# Round by Round: A Nanobody Against a Plasmid Stabilization Protein

The target is a plasmid stabilization protein from Flavobacteriales, and the site poses a mixed chemical problem. Strand residues such as Leu78, Val80 and Phe83 and loop residues such as Tyr53, Leu54 and Ile56 offer a greasy surface, while acidic Glu8, on a helix, sits at its edge. A binder has to cover the grease and still answer the charge.

Target sequence: MQVLISAEAQSEFRHAVKFYEKRQKGLGKKFSNAVKSKSNFLQSNPEAAEIKYLQIRVTTVKGFPFTIHYTHSDKKILVVAIFHNSRHPDQLIR

The binder is a nanobody, which meets its target mainly through three loops, CDR1 to CDR3. Residues are numbered sequentially along each chain, not by an antibody scheme.

Starting nanobody: QVQLQESGGGLVQAGGSLRLSCAASGRTSGVFPIAWFRQTPGKEREFVAAIFLSEGIPLYADSVKGRLTISRGNAKNTVSLQMNVLKPDDTAVYYCAAGARRGGRIYVYWGQGTQVTVSS

Co-folded model of the target and the binder:
Amino acid sequence: MQVLISAEAQSEFRHAVKFYEKRQKGLGKKFSNAVKSKSNFLQSNPEAAEIKYLQIRVTTVKGFPFTIHYTHSDKKILVVAIFHNSRHPDQLIR
Amino acid sequence: QVQLQESGGGLVQAGGSLRLSCAASGRTSGVFPIAWFRQTPGKEREFVAAIFLSEGIPLYADSVKGRLTISRGNAKNTVSLQMNVLKPDDTAVYYCAAGARRGGRIYVYWGQGTQVTVSS
Repeated sequence: MQVLISAEAQSEFRHAVKFYEKRQKGLGKKFSNAVKSKSNFLQSNPEAAEIKYLQIRVTTVKGFPFTIHYTHSDKKILVVAIFHNSRHPDQLIR
Repeated sequence: QVQLQESGGGLVQAGGSLRLSCAASGRTSGVFPIAWFRQTPGKEREFVAAIFLSEGIPLYADSVKGRLTISRGNAKNTVSLQMNVLKPDDTAVYYCAAGARRGGRIYVYWGQGTQVTVSS
């Protein structure tokens, strides 16, 4: 299963890692590991999260107020956002 | 805010073709994806196709695979939907939609729709 990450999602990821590392040494790495752990899970379970909008699935990053937004097609996962949110995913979409 | 404008709808005989276009304007930074849905009276909107603009990756509903092709248009944040071998069952209002992130939320924007009518 190939995982592709959009340029925007990569930028969001880098900013979050930097933000958390500034708050506490090592916290950026913990965030990075949480995202990596979810990404690995999705490679084996690409349809575990339900579709929330425009054929995009949304899942949480454990321990952080972030969601991973992705779509699944054939042998690919495309991560389109790593998005900071202050609310439950069900309240995220307007 | 994002504004979406559809064009290209109309009346066509069965077996014919139409090309729909959707242009996104306004605060279009981070739009992802641009998608097409369709709706017949009394039914909910049905997904047709989407394209992730930066990656050029298309996604299709099973019911339209092989007959419809979504592609990036010439202008930024523009897509087209080439519709071939049209059937009366393809008669519907076709809506363009786009997702955008703002203020900790994802907003879904919709165009006003364009009518496609396929006569026998």

Structures and outcomes here were all computed; no affinity was measured, so every statement about binding is a prediction. Each round tested a pair of replacements against the reference, meaning the best design so far.

Round 1. With Phe52 to His in CDR2 and Ile106 to Val in CDR3, the binder likely ranked above the reference, and it became the new one. Phe52 had lain against the target's Ile56, Thr71, Leu78 and Val80; His52 kept Thr71 and Leu78 and added a hydrogen bond to Thr71. Val106 held Tyr53 and a backbone pairing with Arg94, but let go of His69, Phe83 and Ile93. A polar ring may suit Thr71 better than a purely greasy one, though the two replacements were not separated.

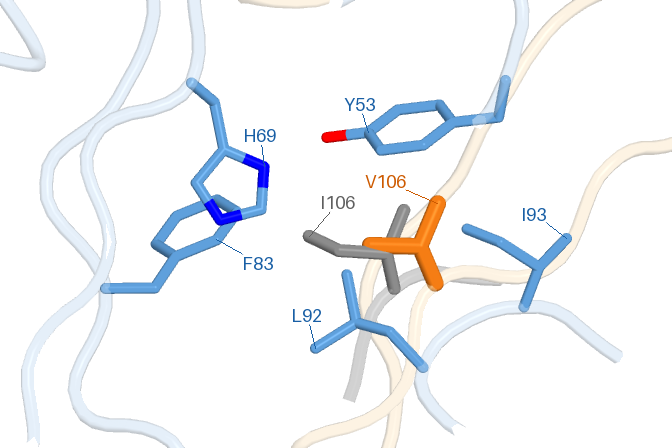
Close-up of the binder's Ile106 to Val, with the old side chain in gray, the new one in orange and target residues Tyr53, His69, Phe83, Leu92 and Ile93 in blue. The close-ups each come from a single predicted structure, whose polar contacts are dashed; the description keeps to bonds found in a majority of the models.

Round 2. It was Pro33 to Phe in CDR1 and Arg101 to Ser in CDR3 whose consequences were examined here: predicted binding worsened, and the reference stayed. Phe33 touched more of the target than Pro33 had, reaching Leu54 and Thr71 as well as Ile56. Ser101 still met Phe83. Nearby, however, the binder's Val31 lost Glu8 and Phe32 lost Phe83. The bulk of Phe33 may have crowded its neighbors, but the shorter Ser101 could equally share the blame.

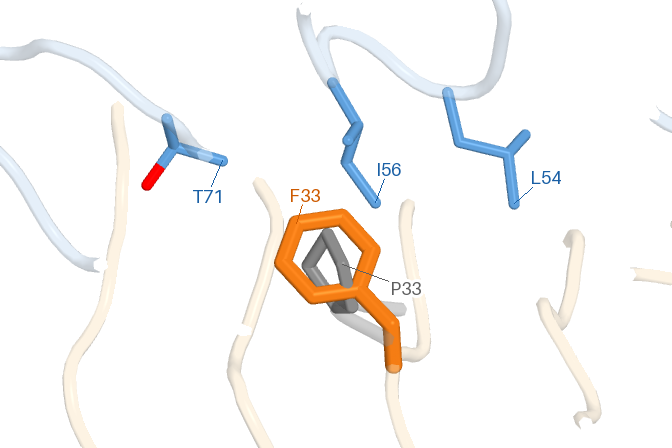
Close-up of Pro33 to Phe beside target residues Leu54, Ile56 and Thr71.

Round 3. Gly99 to Asp and Arg101 to His, both in CDR3, against the target: strongly unfavorable, by prediction. The reference was kept. In it, Gly99 lay lightly beside Leu54 and Arg101 rested on Phe83. For the variant, the model settled on no reliable placement, so there were no new contacts to read. An acid at position 99, next to greasy Leu54, is a plausible source of trouble, but the pair was not split.

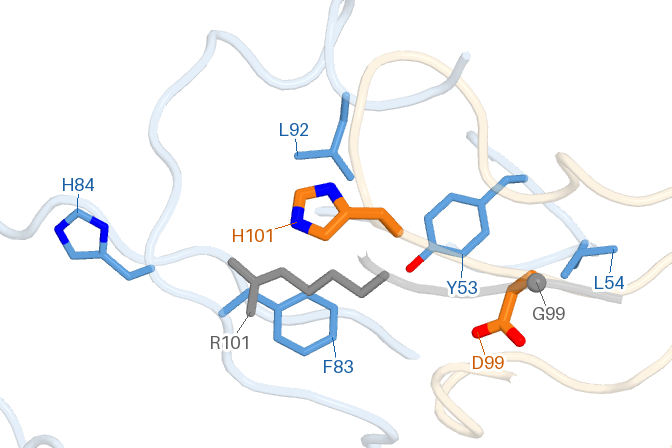
Close-up of Arg101 to His and Gly99 to Asp, the variant laid onto the earlier design's pose, with target residues Tyr53, Leu54, Phe83, His84 and Leu92.

Round 4. One would expect the variant with Pro33 to Val in CDR1 and Ser54 to Lys in CDR2, compared with the reference, to bind the target more tightly. It was carried forward as the new reference. Val33 made only light contact with Leu54 and Ile56, while Lys54 came near Glu8, where Ser54 had touched nothing steadily. Arg101 now also lay against Glu8. A positive side chain beside an acid is sensible chemistry and may have helped, though Val33 arrived in the same step.

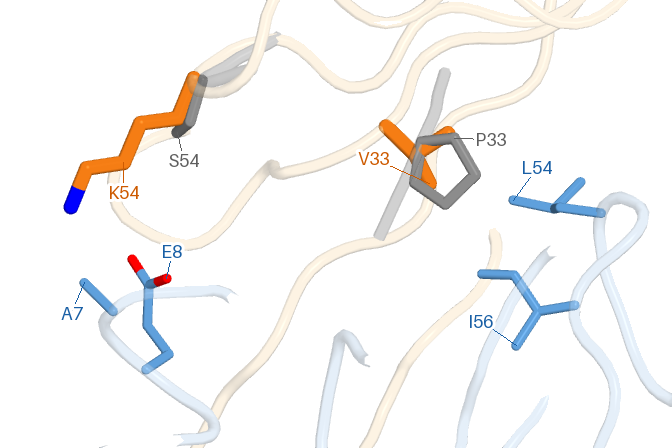
Close-up of Pro33 to Val and Ser54 to Lys with target residues Ala7, Glu8, Leu54 and Ile56.

Round 5. With Ile57 to Leu in CDR2 and Arg101 to Met in CDR3, the binder likely ranked alongside the reference, which stayed in place. Arg101 had formed a salt bridge with Glu8 and a hydrogen bond to the backbone of Val80. Met101 gave up both and lay instead on Val80, Ala81 and Phe83. Leu57 settled on Leu78. Greasy contact may have made up for the lost charge pairing.

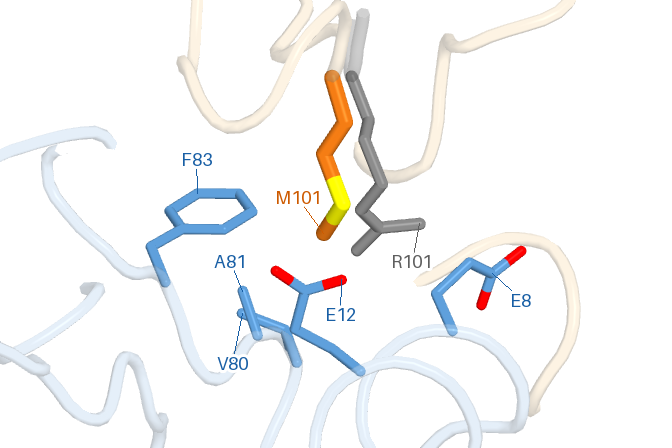
Close-up of Arg101 to Met with target residues Glu8, Glu12, Val80, Ala81 and Phe83.

Round 6. It was Pro58 to Val in CDR2 and Tyr107 to Asp in CDR3 whose consequences were examined here: predicted binding improved, and the variant became the reference. Position 58 kept its backbone hydrogen bond to Ser73. Tyr107 had rested on the target's Asp90; Asp107 made only slight contact with Leu92. Ile57 gained Leu78, and Arg101 gained a hydrogen bond to Ser6. These small shifts do not clearly explain the gain, nor show which replacement brought it.

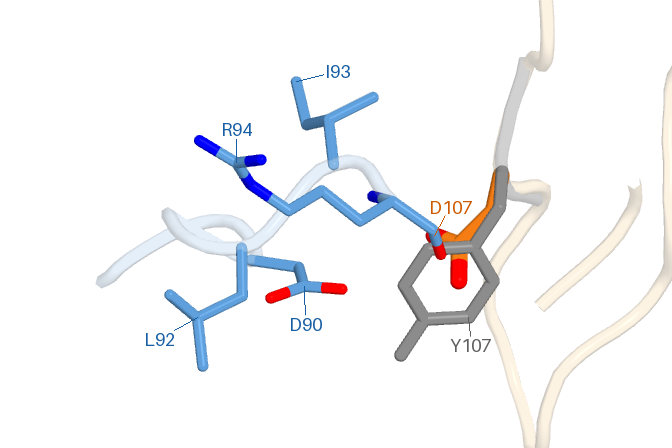
Close-up of Tyr107 to Asp with target residues Asp90, Leu92, Ile93 and Arg94.

Round 7. Gly104 to Asn and Asp107 to Glu, both in CDR3, against the target: no effect predicted, and no change of reference. Asn104 filled in against Phe83, which Gly104 had only grazed, while Glu107 lost the faint touch on Leu92. Leu59 also let go of Ser73. Position 107 kept its negative charge, which may be why little changed.

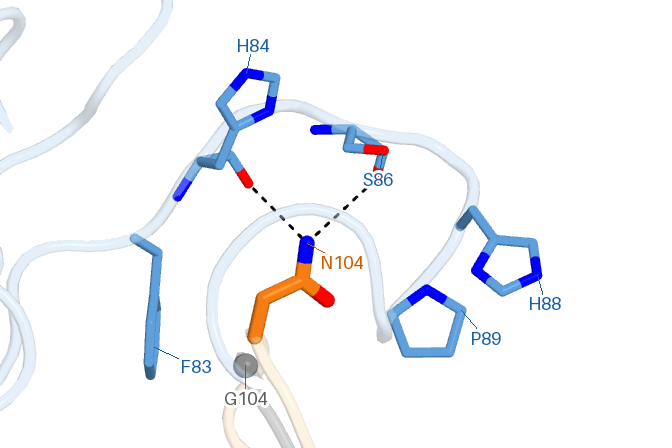
Close-up of Gly104 to Asn with target residues Phe83, His84, Ser86, His88 and Pro89.

Round 8. One would expect the variant with Ala97 to Thr and Gly104 to Asn, again in CDR3, compared with the reference, to bind the target just as tightly. The reference stood. Thr97 kept the same light touch on Leu54 as Ala97, and Asn104 again lay against Phe83. Arg101 added a salt bridge with Glu12 but lost its hydrogen bond to Ser6. Gains and losses may simply have offset each other.

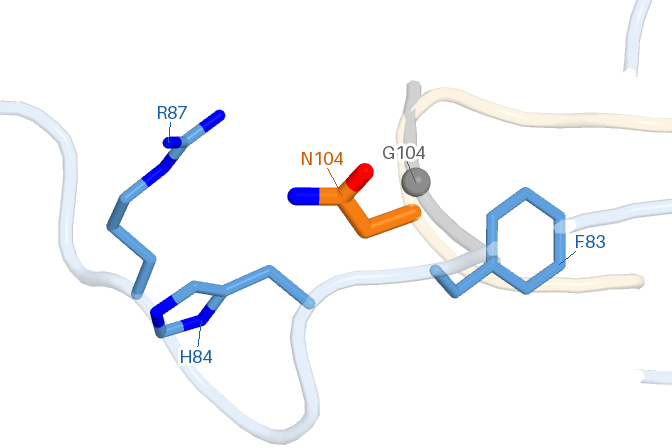
Close-up of Gly104 to Asn with target residues Phe83, His84 and Arg87.

Round 9. With Arg101 to Leu and Tyr109 to Thr in CDR3, the binder likely ranked level with the reference, which was retained. Arg101 had held Glu8 by a salt bridge and bonded to Ser6 and to the backbone of Val80. Leu101 had none of that, only contact with Glu8 and Phe83. Position 109 met nothing steadily before or after. As with Met101, a greasy side chain near Phe83 may have compensated.

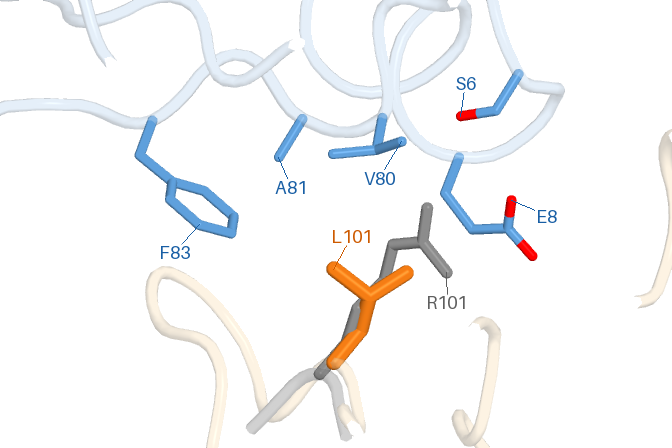
Close-up of Arg101 to Leu with target residues Ser6, Glu8, Val80, Ala81 and Phe83.

Round 10. It was His52 to Thr in CDR2 and Gly99 to Ser in CDR3 whose consequences were examined here: predicted binding worsened by a wide margin, and the reference stayed. His52 had covered Ile56, Thr71 and Leu78; Thr52 kept only Leu78. Ser99 gained Tyr53, while Val108 lost it. The smaller Thr probably left part of the surface uncovered, but Ser99 cannot be cleared.

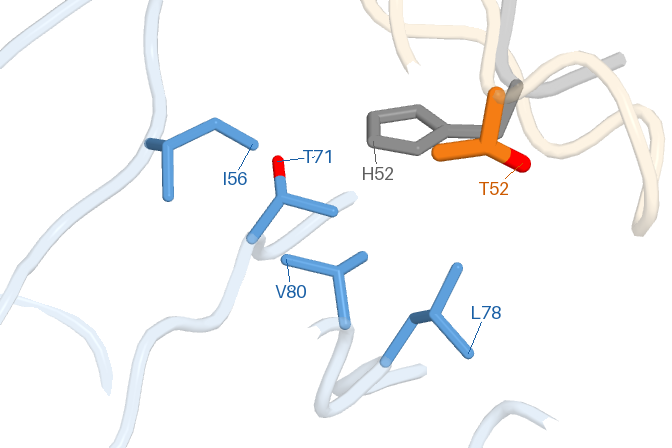
Close-up of His52 to Thr with target residues Ile56, Thr71, Leu78 and Val80.

Round 11. Val58 to Arg in CDR2 and Val108 to Arg in CDR3, against the target: no effect predicted, so the reference held. Arg58 kept the backbone hydrogen bond to Ser73, and Arg108 still lay against Tyr53 and Leu54, as Val108 had. Leu59 lost Ser73. The long carbon chain of Arg can cover greasy neighbors, which may be why position 108 accepted a charge.

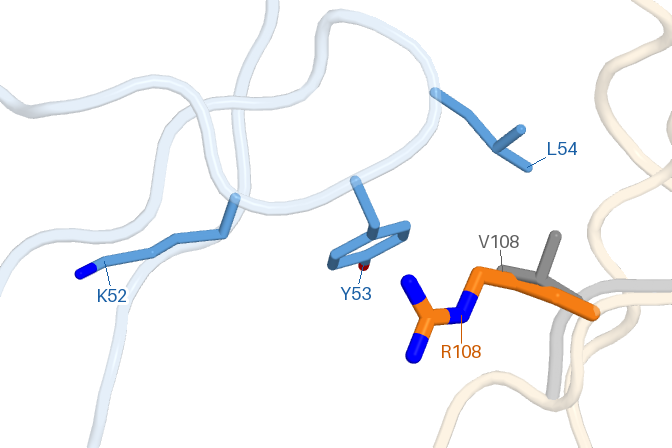
Close-up of Val108 to Arg with target residues Lys52, Tyr53 and Leu54.

Round 12. One would expect the variant with Phe32 to Val in CDR1 and Gly104 to Tyr in CDR3, compared with the reference, to bind the target just as tightly. The reference did not change. Phe32 had rested on Ile56 and Val80; Val32 kept only a trace of Val80. Tyr104, meanwhile, spread over Phe83 and His84. Arg101 swapped its salt bridge with Glu8 for one with Glu12. New aromatic contact at 104 may have balanced the loss at 32.

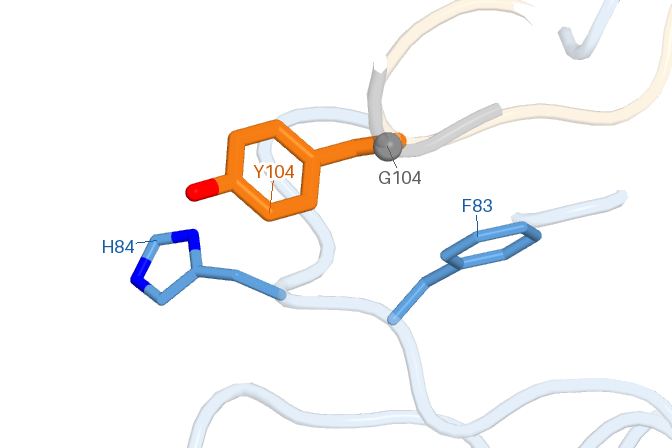
Close-up of Gly104 to Tyr with target residues Phe83 and His84.

Round 13. With Val58 to Arg in CDR2 and Gly104 to Ser in CDR3, the binder likely ranked alongside the reference, which remained. Arg58 preserved the backbone hydrogen bond to Ser73, and Ser104 sat more firmly on Phe83 than Gly104 had. Since the bond at 58 comes from the backbone, the side chain there may matter little.

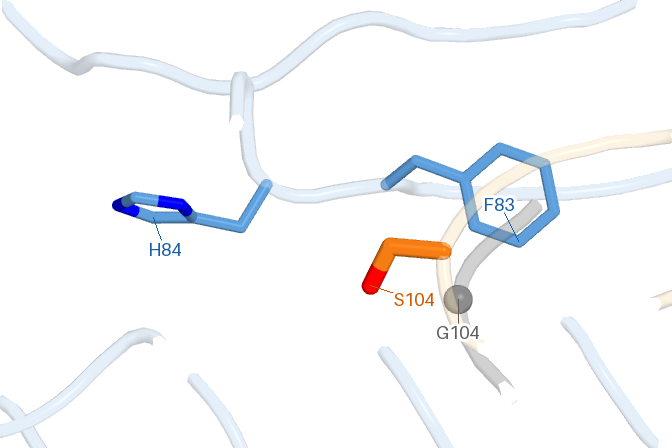
Close-up of Gly104 to Ser with target residues Phe83 and His84.

Round 14. It was Phe32 to Tyr in CDR1 and Arg101 to Asp in CDR3 whose consequences were examined here: predicted binding worsened greatly, and the reference was kept. Tyr32 held Ile56 and Val80 and even added a hydrogen bond to Tyr53. Asp101 lost Ser6, Glu8 and the backbone of Val80, keeping only Phe83. A negative charge in a spot that had faced Glu8 would likely be repelled, which makes Asp101 the likelier culprit, though not a proven one.

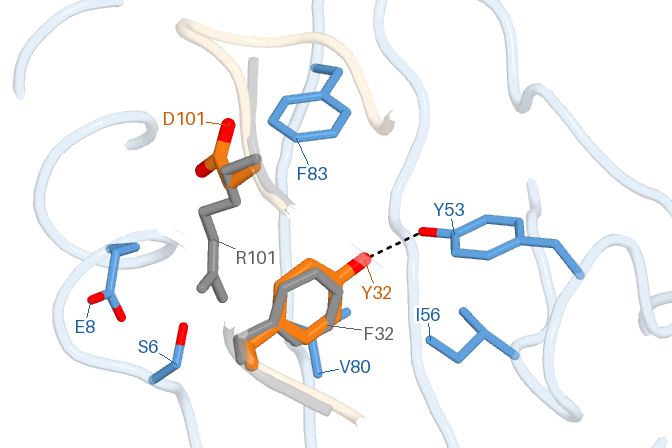
Close-up of Arg101 to Asp and Phe32 to Tyr with target residues Ser6, Glu8, Tyr53, Ile56, Val80 and Phe83.

Round 15. Arg105 to Ser and Val106 to Thr, both in CDR3, against the target: no effect predicted, and the reference stayed. Position 105 merely grazed Phe83 before and after. Val106 had rested on Tyr53 and Phe83; Thr106 gave up Phe83 but gained a hydrogen bond to Tyr53. Thr is close to Val in size, so the new polar contact may have paid for the lost greasy one.

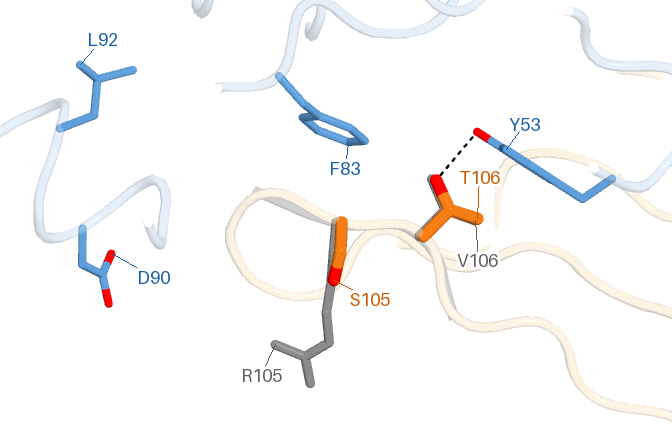
Close-up of Val106 to Thr and Arg105 to Ser with target residues Tyr53, Phe83, Asp90 and Leu92.

Round 16. One would expect the variant with Phe32 to Met in CDR1 and Arg105 to Trp in CDR3, compared with the reference, to bind the target just as tightly. The reference was unchanged. Met32 kept Val80 but released Ile56, while Trp105 found His88 and Pro89. Met is greasy too, which may be why it stood in for Phe.

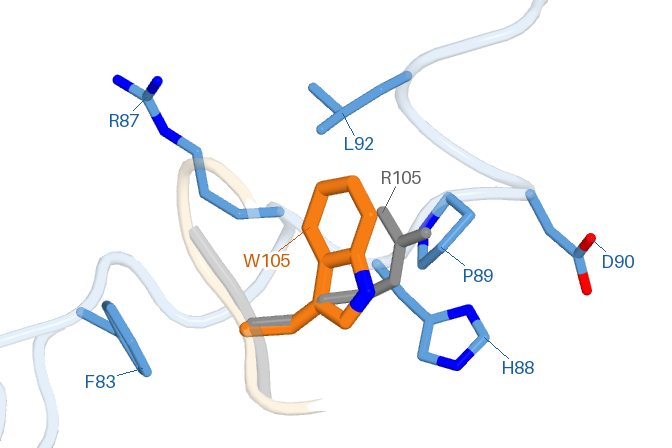
Close-up of Arg105 to Trp with target residues Phe83, Arg87, His88, Pro89, Asp90 and Leu92.

Round 17. With Ala98 to Val and Arg101 to Lys in CDR3, the binder likely ranked level with the reference, which was kept. Val98 touched Leu54 as lightly as Ala98 had. Lys101 paired with Glu12 rather than Glu8, kept a hydrogen bond to the backbone of Val80, and lay on Ala81 and Phe83. The positive charge was conserved, and that may be why the swap was tolerated.

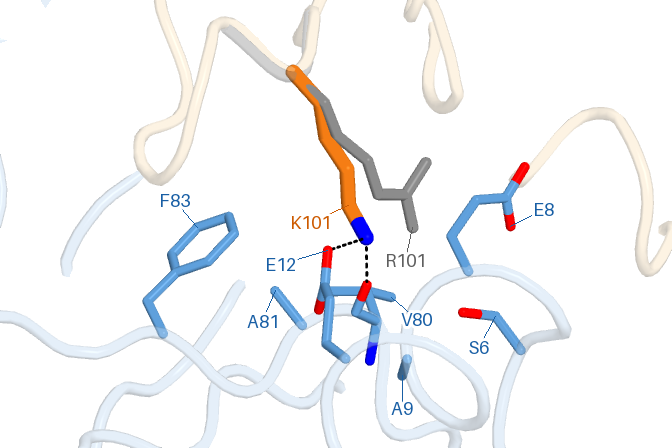
Close-up of Arg101 to Lys with target residues Ser6, Glu8, Ala9, Glu12, Val80, Ala81 and Phe83.

Round 18. It was Ala98 to Arg and Arg105 to Gln in CDR3 whose consequences were examined here: predicted binding worsened by a wide margin, and the reference stayed. The whole modelled placement shifted. Phe32 moved off Ile56 and Val80 onto Glu8, and His52 lost Ile56. Gln105 had no steady contact. Arg98, large and charged beside Leu54, may have forced the move, given that Val98 had been accepted.

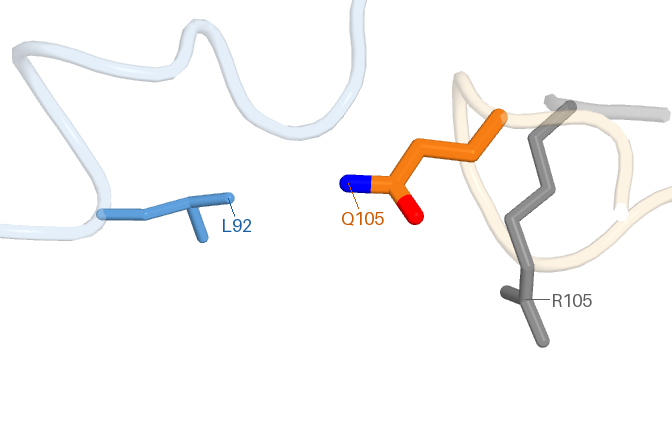
Close-up of Arg105 to Gln, the old binder laid onto the new pose, with target residue Leu92.

Round 19. Arg101 to Leu and Val108 to Ile, both in CDR3, against the target: no effect predicted, and the reference stood. Leu101 again traded the polar bonds to Ser6, Glu8 and Val80 for contact with Glu8 and Phe83. Ile108 kept Tyr53 and Leu54, as one would expect from so similar a side chain.

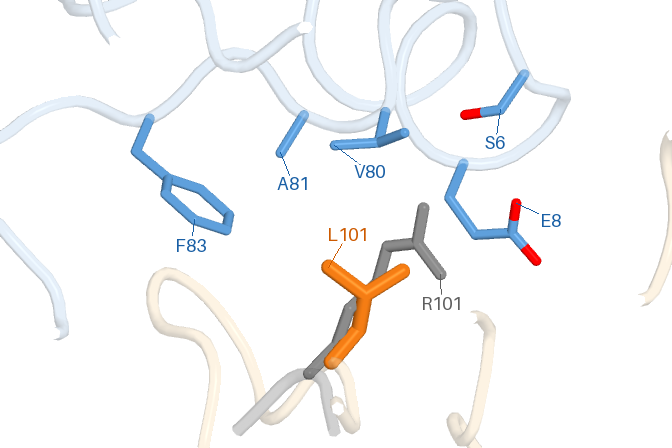
Close-up of Arg101 to Leu with target residues Ser6, Glu8, Val80, Ala81 and Phe83.

The best design overall was therefore the one from round 6, carrying His52, Val106, Val33, Lys54, Val58 and Asp107. It was predicted to rank far above the starting nanobody.

Final nanobody: QVQLQESGGGLVQAGGSLRLSCAASGRTSGVFVIAWFRQTPGKEREFVAAIHLKEGIVLYADSVKGRLTISRGNAKNTVSLQMNVLKPDDTAVYYCAAGARRGGRVDVYWGQGTQVTVSS

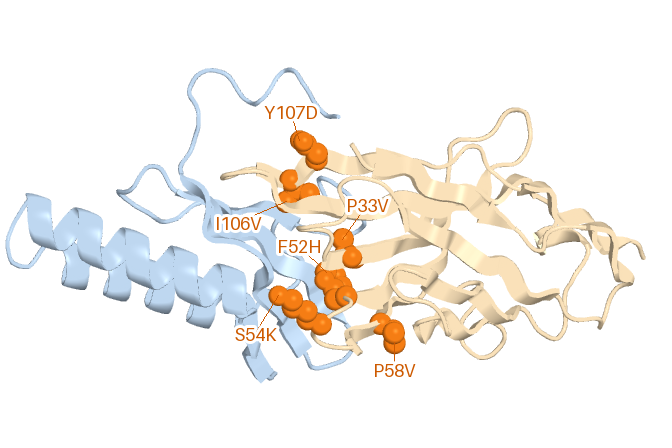
The whole final complex, target in pale blue and binder in pale orange, with the side chains that differ from the start shown as orange spheres.

What does this target want from a binder? The predictions favor a greasy center with charge at its edge. Position 32 wants a greasy side chain over Val80 and ideally Ile56; Phe, Val and Met all served. His52 covers Ile56, Thr71 and Leu78, and the predictions favor keeping it over the smaller Thr, although Ser99 clouded that test. At 106 and 108, medium-sized side chains keep hold of Tyr53, and 108 also accepted Arg.

Near Glu8, a positive charge looks useful. In the final model Lys54 forms a salt bridge with it, as does Arg101. Yet position 101 also tolerated Lys, Met and Leu, so its charge seems helpful rather than essential; a long side chain may be what counts. Asp there is best avoided, and Ser and His also appeared in weaker-ranked variants, each with a partner that may be to blame.

Where CDR3 runs close to Leu54, the predictions favor staying small: Gly at 99, and Ala or Val at 98, not Arg. Position 33 was predicted to do better with Val than with Phe, again with partners involved. Positions 58 and 104 look permissive, and Asp or Glu both suited 107. These are the places to vary first when other properties need tuning.